# Nanobody variants against a Nocardioidaceae peptidase

The target is a peptidase from Nocardioidaceae: MRGPAVLPAVPGRPELPTGRERFDDLALGIVTEIDSRWQDRLGLVEYAVEDTPQIPDDWTSGTVPLSSLVRGSGATPTRLVLFRRPIEHRCETRTDLEAMVLTIVVEQVAELLGIEAEDVDPRYDTGD

The starting nanobody, numbered sequentially along its chain: QLQLQESGPGLVKPSETLSLTCTVSGGSVPIGLKAWGWIRQPPGKGLEWIGHILHGRFTDYEPSLENRVTISVDTSKNQFSLKLSSVTAADTAVYYCARIRLAGGTFHRGQGTLVTVSS

Modelled complex:
């Protein structure tokens, strides 16, 4: 895996796994799986988790952003950020959370590659 | 080519339930990781996300509507539906069904159907 994304620097993290740490581990697993499949075409991508988004001034969706993607240039890598709190707020179970994170990652990788999400990961069409 | 078509009554009485159906072609609603949902545009206002359903079972609704809204899937007809209970004139809007991309909040929507809530 091209280095795990800049994982959030959360000072004072408790000894026991926090909800943040469990989310990060789940997200890392999914990111690692998808990135490794496409690494020859993706180039360097940094994946990160942040707790909440900054809402852009021109945001017109009726929903809170769940992720952001900033394409890299030159020596600056592409950066994909997952927003933990909005994602968790919309999920009741770990299965919900896994499905939502997978959906977001697949959609963003599809955008980066210029291909259909179904082509990034067949689970996008099948749910398997 | 993915296509979405709204259907349902254009006129609903106050306090009753608004009920719309979206028929999907060029895709399969109950299968996969796609989110299917509803947005609306009240007269003279911007688009409002109502909610969506993921994997045919995981629902997410706008918090202010959560107590009145249900989105469900009919797998046999490749359709999903909206029910909005206890409607008032404030619920008058053009309603769109959509395939919603969770990343970035963008959507591919149908043509829309006007629903008027009026006595």
């Amino acid at each position: 895996m091209r280095g795990p994304a800049v994982l959030p620097a959360v000072p004072g993290r408790p000894e026991l796994p926090t909800g943040r740490e469990r989310f990060d581990d789940l997200a890392l697993g999914i990111v690692t799986e998808i990135d490794s499949r496409w690494q020859d075409r993706l180039g360097l991508v940094e994946y990160a988790v942040e707790d909440t988004p900054q809402i852009p001034d021109d945001w017109t969706s009726g929903t809170v952003p769940l992720s952001s993607l900033v394409r890299g240039s030159g020596a600056t890598p592409t950066r994909l950020v997952l927003f933990r709190r909005p994602i968790e707020h919309r999920c009741e179970t770990r299965t919900d959370l896994e499905a939502m994170v997978l959906t977001i990652v697949v959609e963003q990788v599809a955008e980066l590659l210029g291909i259909e999400a179904e082509d990034v990961d067949p689970r996008y069409d099948t749910g398997d | 080519q993915l296509q979405l078509q709204e259907s349902g009554p254009g006129l609903v009485k106050p306090s009753e339930t608004l009920s719309l159906t979206c028929t999907v072609s060029g895709g399969s609603v109950p299968i996969g990781l796609k989110a299917w949902g509803w947005i609306r545009q009240p007269p003279g206002k911007g688009l409002e996300w109502i909610g969506h359903i993921l994997h045919g079972r995981f629902t997410d609704y706008e918090p202010s509507l959560e107590n009145r809204v249900t989105i469900s899937v009919d797998t046999s007809k490749n359709q999903f539906s909206l029910k909005l209970s206890s409607v008032t004139a404030a619920d008058t809007a053009v309603y769109y069904c959509a395939r919603i991309r969770l990343a970035g909040g963008t959507f591919h929507r149908g043509q829309g159907t006007l629903v008027t809530v009026s006595s």

All structures and binding outcomes here are computer predictions, not measurements.

## CDR3 and CDR1

Trial 1. The sequence containing G104T, in CDR3, is predicted to bind far more tightly than the starting design. The starting nanobody has no reliable placement on the target, whereas this variant settles into one. Its Thr104 only grazes target Gln108, so the gain may come from stiffening the loop. It becomes the parent, the design each trial builds on until a better one replaces it.

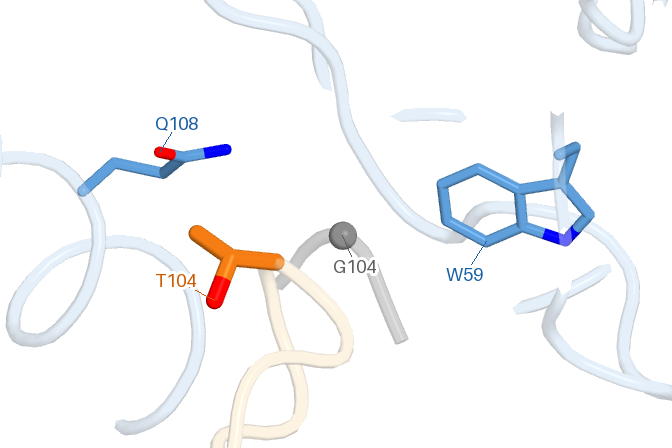
G104T near target Trp59 and Gln108, with the old side chain gray, the new one orange and target residues blue. Here and below, any dashes link polar atoms that lie close in one sampled model; the text goes by what most predictions agree on, which may be fewer bonds.

Trial 2. The I31H variant's predicted affinity probably stays level with the parent's. In CDR1, Ile31 brushes target Asp125, while histidine rests against target Thr126. Binder Phe58 gains contact with target Met100 as binder Leu54 loses it, and other packing slips, so the changes may cancel.

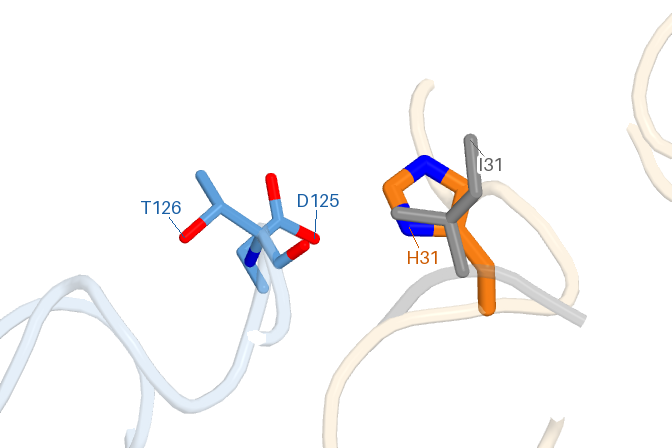
I31H beside target Asp125 and Thr126.

Trial 3. The binder is changed by L102Y, and a large impairment of binding is predicted. In the parent, the backbone of this CDR3 leucine hydrogen-bonds to target Glu107. With tyrosine, no dependable complex emerges, perhaps because the ring is too bulky to let the loop sit there.

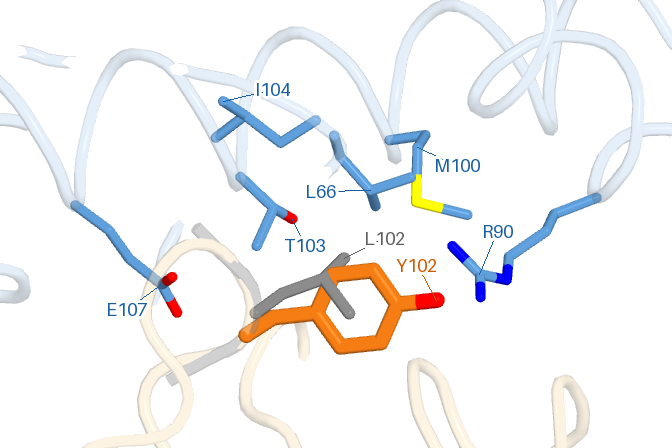
L102Y with target Leu66, Arg90, Met100, Thr103, Ile104 and Glu107.

Trial 4. The sequence containing L33G and R101Y is expected to bind more loosely. Binder Leu33 nestles among target Ala99, Leu102, Thr103, Arg123, Tyr124 and Gly127, a site glycine has no side chain to fill. In CDR3, tyrosine gives up Arg101's salt bridge to target Glu116. The nanobody shifts, and its Arg57 loses a salt bridge to target Asp96. Either substitution could contribute.

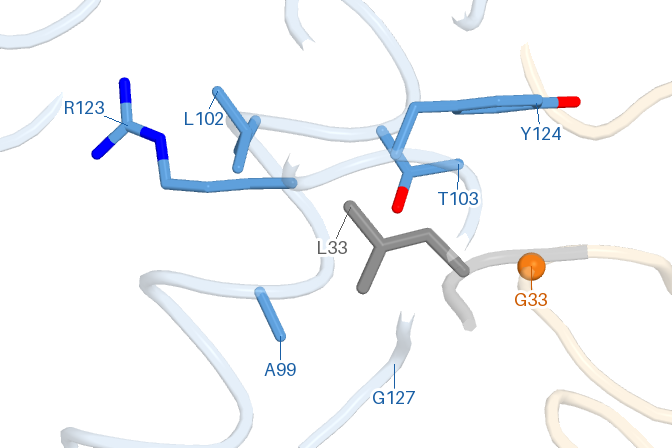
L33G among target Ala99, Leu102, Thr103, Arg123, Tyr124 and Gly127.

## CDR2 and the target's Asp96

Trial 5. The F58I variant's predicted affinity probably rises far above the parent's. Phe58 lies against target Asp96, and isoleucine keeps that contact while also meeting target Arg90. Binder Arg99 gains packing against target Tyr124, though some contacts elsewhere lapse. A compact, branched side chain may fit here better than a flat ring. The parent now carries G104T and F58I.

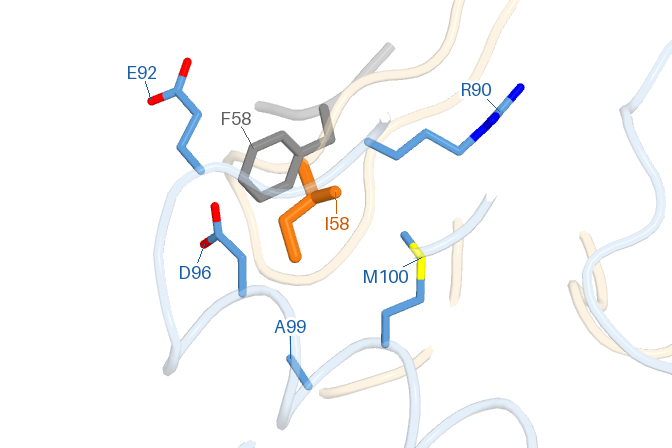
F58I near target Arg90, Glu92, Asp96, Ala99 and Met100.

## The pocket by Tyr124 and the CDR3 face

Trial 6. Changing the binder by L33Y has no net effect on modelled binding. Tyrosine keeps leucine's packing and its backbone hydrogen bonds to target Thr103 and Tyr124, and also reaches target Gly127. The pocket appears to accept either large side chain, and leucine stays.

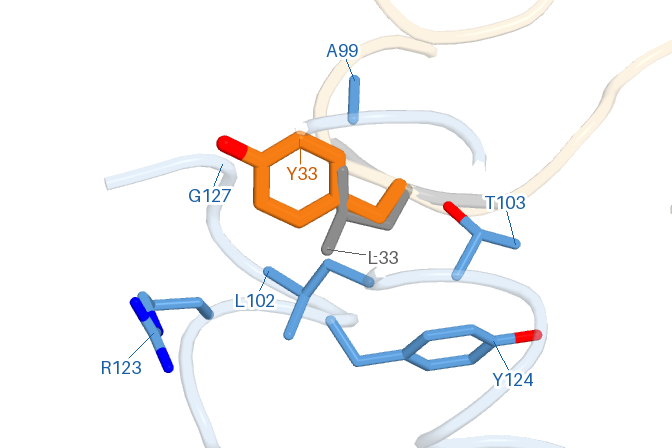
L33Y among target Ala99, Leu102, Thr103, Arg123, Tyr124 and Gly127.

Trial 7. The sequence containing L33K and R101S is predicted to bind far more loosely. Lysine leaves the pocket for target Asp125 and a salt bridge with Asp128, while serine trades arginine's packing against target Glu107 for a hydrogen bond. The nanobody moves, and its Lys34 and Arg99 stop packing against target Tyr124. The new polar contacts apparently cannot replace the buried ones.

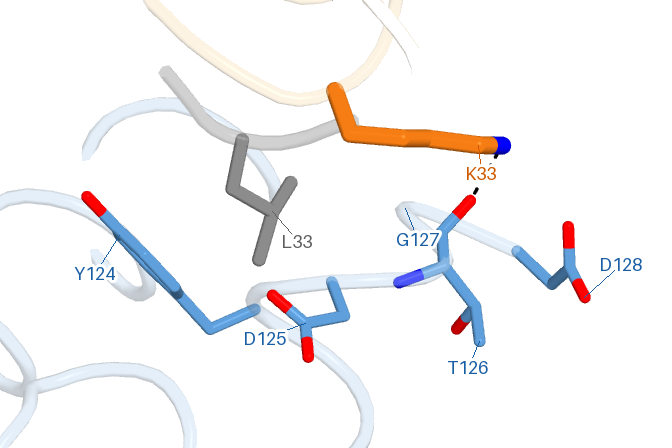
L33K near target residues Tyr124 through Asp128, with the old binder overlaid on the new pose.

Trial 8. With G105D and F107V, computed affinity probably sinks far below the parent's. Both CDR3 residues only skim the target loop around Ser61; afterwards, aspartate grazes target Thr63 and valine has no lasting partner. Binder Trp49 and Leu102 lose their packing against target Gly62 and Leu66, respectively. Such light direct contacts explain little, so an altered loop shape may be responsible.

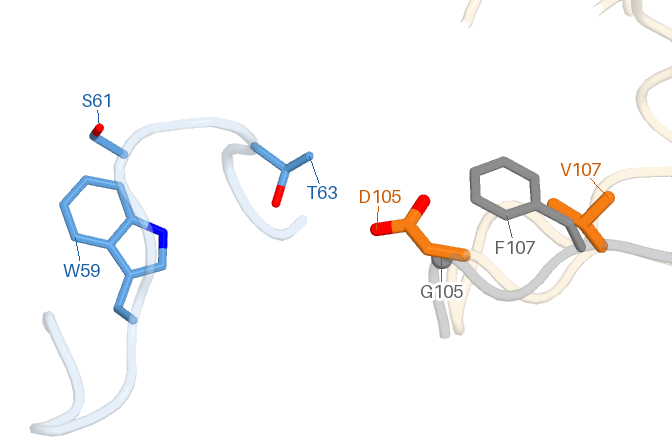
G105D and F107V near target Trp59, Ser61 and Thr63.

Trial 9. The binder takes L54H and L102K, and predicted binding is greatly impaired. In CDR2, histidine keeps leucine's contact with target Met100 and adds a hydrogen bond to Thr103. Binder Lys102 retains the backbone bond to target Glu107, but loses target Leu66 and brings a positive charge close to target Arg90. Repulsion is a plausible cause, although neither substitution is tested alone.

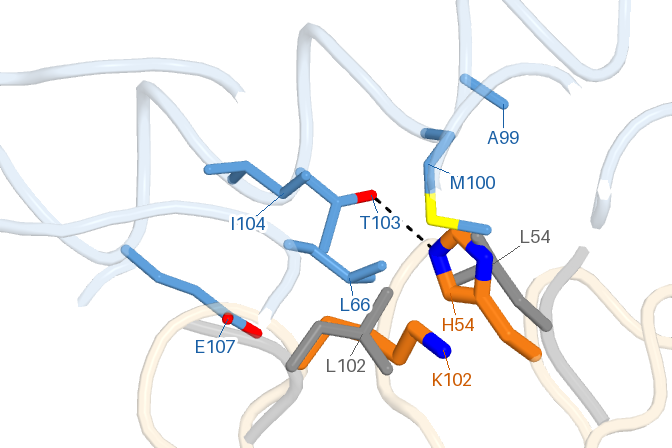
L102K and L54H with target Leu66, Ala99, Met100, Thr103, Ile104 and Glu107.

## CDR1 along the target's C-terminal end

Trial 10. The sequence containing I31Q is expected to bind about as tightly as the parent. Glutamine, like isoleucine, just brushes target Asp125 and Thr126. Together with the histidine result, this suggests a tolerant position at the rim.

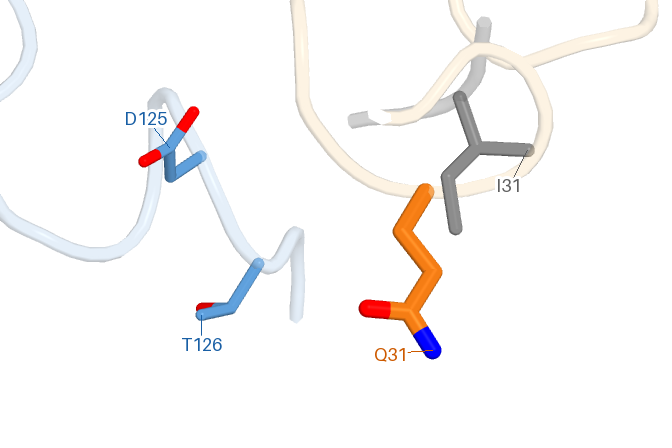
I31Q beside target Asp125 and Thr126.

Trial 11. The G32Q variant's modelled affinity probably falls far below the parent's. Glycine lies lightly along target residues Tyr124 through Gly127, whereas glutamine finds no stable contact. Next door, binder Leu33 loses its packing against target Ala99 and Leu102 and its hydrogen bond to Thr103. A long side chain here seems to pry its neighbour out of place.

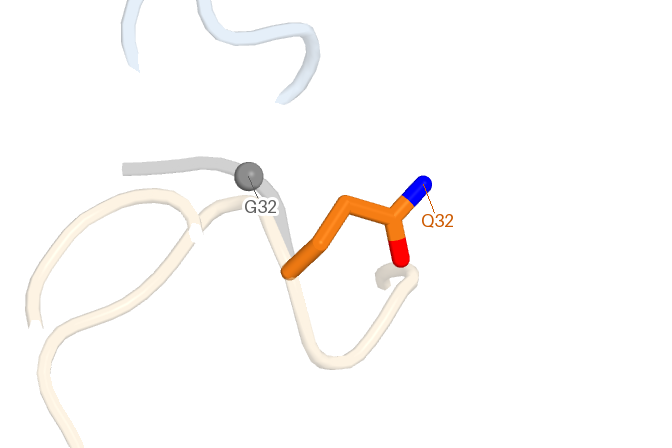
G32Q, with the old binder overlaid on the new pose and no target residue close enough to draw.

Trial 12. The binder is changed by L33G and I58F, and a large loss of predicted binding follows. Glycine gives up leucine's pocket packing and backbone bonds, while phenylalanine leaves target Asp96 to lie along Arg90, Cys91 and Glu92 as the nanobody repositions. Phenylalanine has already fared worse than isoleucine here, so the glycine's share is uncertain.

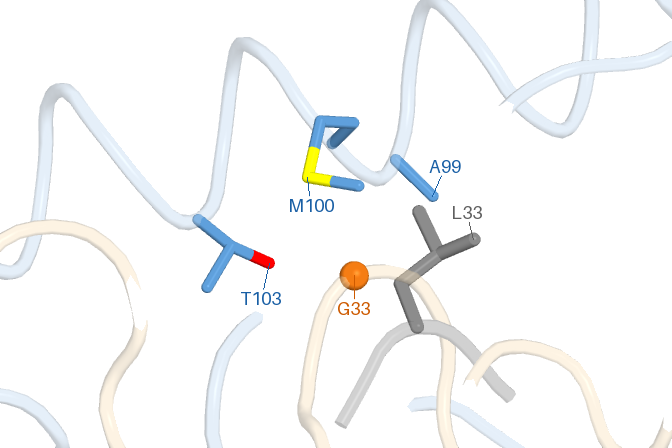
L33G near target Ala99, Met100 and Thr103, with the old binder overlaid on the new pose.

## Around target Asp96, Glu107 and Tyr124

Trial 13. The sequence containing I58T and R99K is predicted to bind far more loosely. The smaller, polar threonine hardly reaches target Arg90 and Asp96, where isoleucine sits snugly. In CDR3, lysine preserves Arg99's charge but loses its hydrogen bond and packing with target Tyr124. The nanobody shifts, and either loss might be the cause.

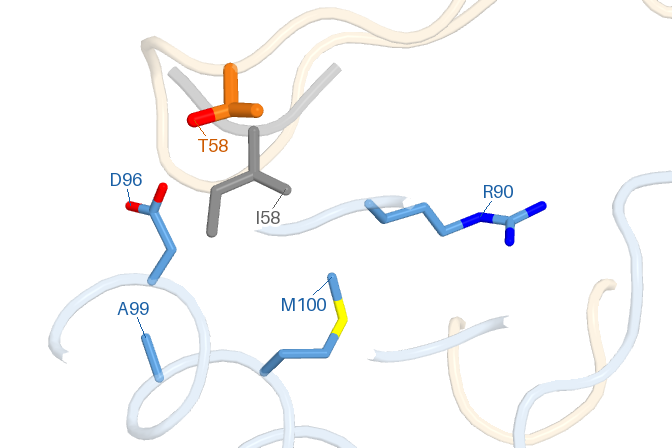
I58T near target Arg90, Asp96, Ala99 and Met100.

Trial 14. The G32A variant's computed affinity probably stays level with the parent's. Alanine firms up glycine's light contact with target Asp125, suggesting room for a methyl group. Binder Arg99 lets go of target Tyr124, so that interaction appears dispensable in this setting. Glycine is retained.

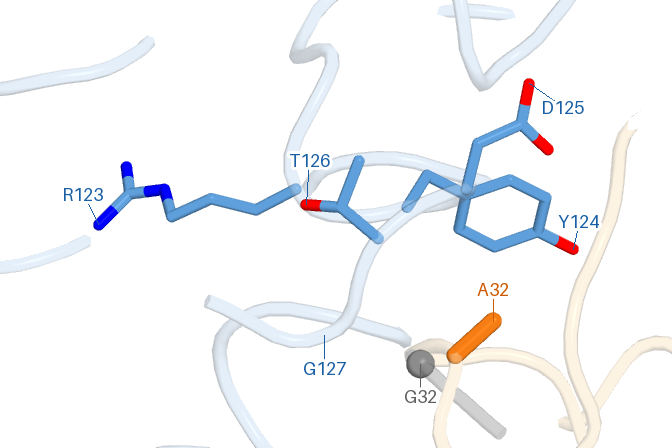
G32A beside target residues Arg123 through Gly127.

Trial 15. The binder takes I100Y, with no net effect on predicted binding. Both side chains at this CDR3 position make only glancing contact with target Glu107, so the ring seems to have little to engage.

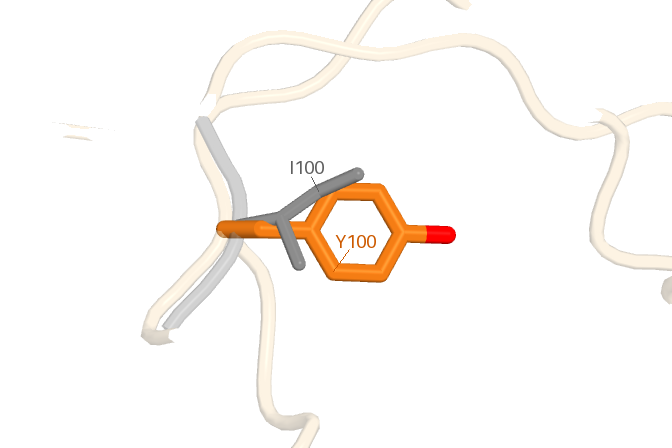
I100Y, with no target residue near enough to be drawn.

Trial 16. The sequence containing I58Y is expected to bind far more loosely. Tyrosine adds a hydrogen bond to target Asp96 but gives up isoleucine's contact with Arg90. Binder Trp49 also parts from target Gly62, and binder Arg99 from target Tyr124. As with phenylalanine, a ring here seems to seat the nanobody poorly.

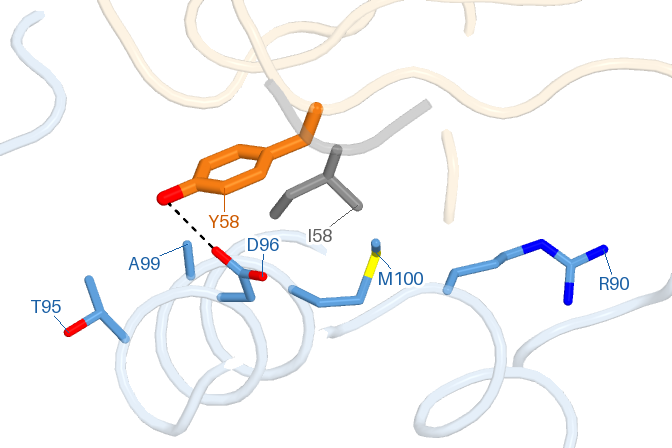
I58Y near target Arg90, Thr95, Asp96, Ala99 and Met100.

Trial 17. With H52Y and R101Y, predicted affinity probably rises above the parent's, and both are carried forward. In CDR2, His52 grazes target Thr63, while tyrosine lightly meets target Leu66, Arg90 and Met100. Binder Tyr101 rests against target Glu107, as arginine does. Binder Tyr52 may fill space better, but these modest contact changes do not show which substitution helps.

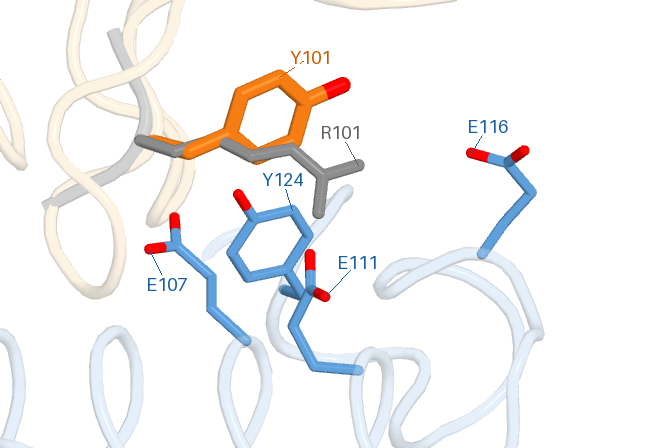
R101Y near target Glu107, Glu111, Glu116 and Tyr124.

Trial 18. The new parent is changed by K34N and I58N, and modelled binding is severely impaired. In the parent, CDR1's Lys34 leans on target Tyr124 and forms salt bridges with Glu118 and Asp125, while binder Ile58 meets target Asp96. The variant has no convincing placement, plausibly because asparagine supplies neither the charge nor the hydrophobic surface.

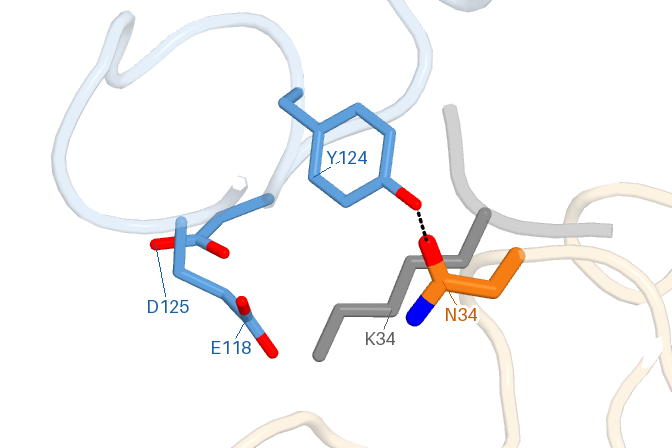
K34N near target Glu118, Tyr124 and Asp125.

## The whole interface

The best design comes from trial 17 and carries H52Y, F58I, R101Y and G104T. Its interface is modelled with confidence, and it is predicted to bind far better than the start.

Its sequence: QLQLQESGPGLVKPSETLSLTCTVSGGSVPIGLKAWGWIRQPPGKGLEWIGYILHGRITDYEPSLENRVTISVDTSKNQFSLKLSSVTAADTAVYYCARIYLATGTFHRGQGTLVTVSS

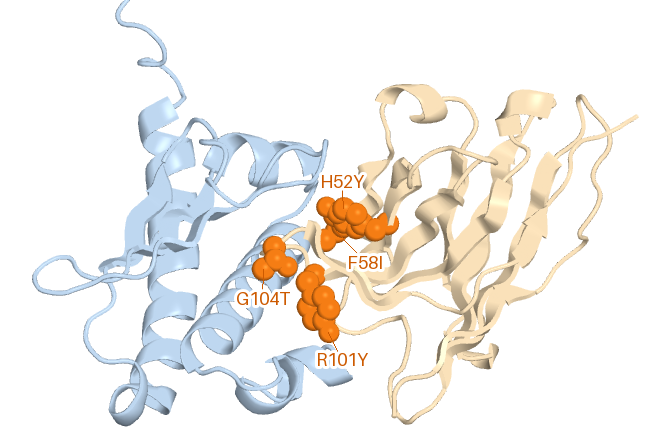
The final complex, with the target pale blue, the binder pale orange and side chains that differ from the start as orange spheres.

In CDR1, the predictions favor leucine or tyrosine at position 33, filling the pocket formed by target Ala99, Leu102, Arg123 and Tyr124. They prefer glycine or alanine to glutamine at 32, and the best design keeps a positive lysine at 34, facing target Glu118 and Asp125.

In CDR2, they favor isoleucine over an aromatic ring at 58. Around it, binder Leu54 covers target Met100, while binder Arg57 and Asp60 pair with target Asp96 and Arg90, respectively.

In CDR3, they favor threonine over glycine at 104, and leucine at 102 against target Leu66 and Thr103, with the loop's backbone bonded to target Glu107. Tyrosines at binder positions 52 and 101 help as a pair, while 31 and 100 tolerate the changes tried.

The predictions argue against tyrosine at binder position 102. Less certainly, since the evidence comes from paired substitutions, they also discourage lysine there, glycine or lysine at 33, small polar residues at 58, and G105D with F107V.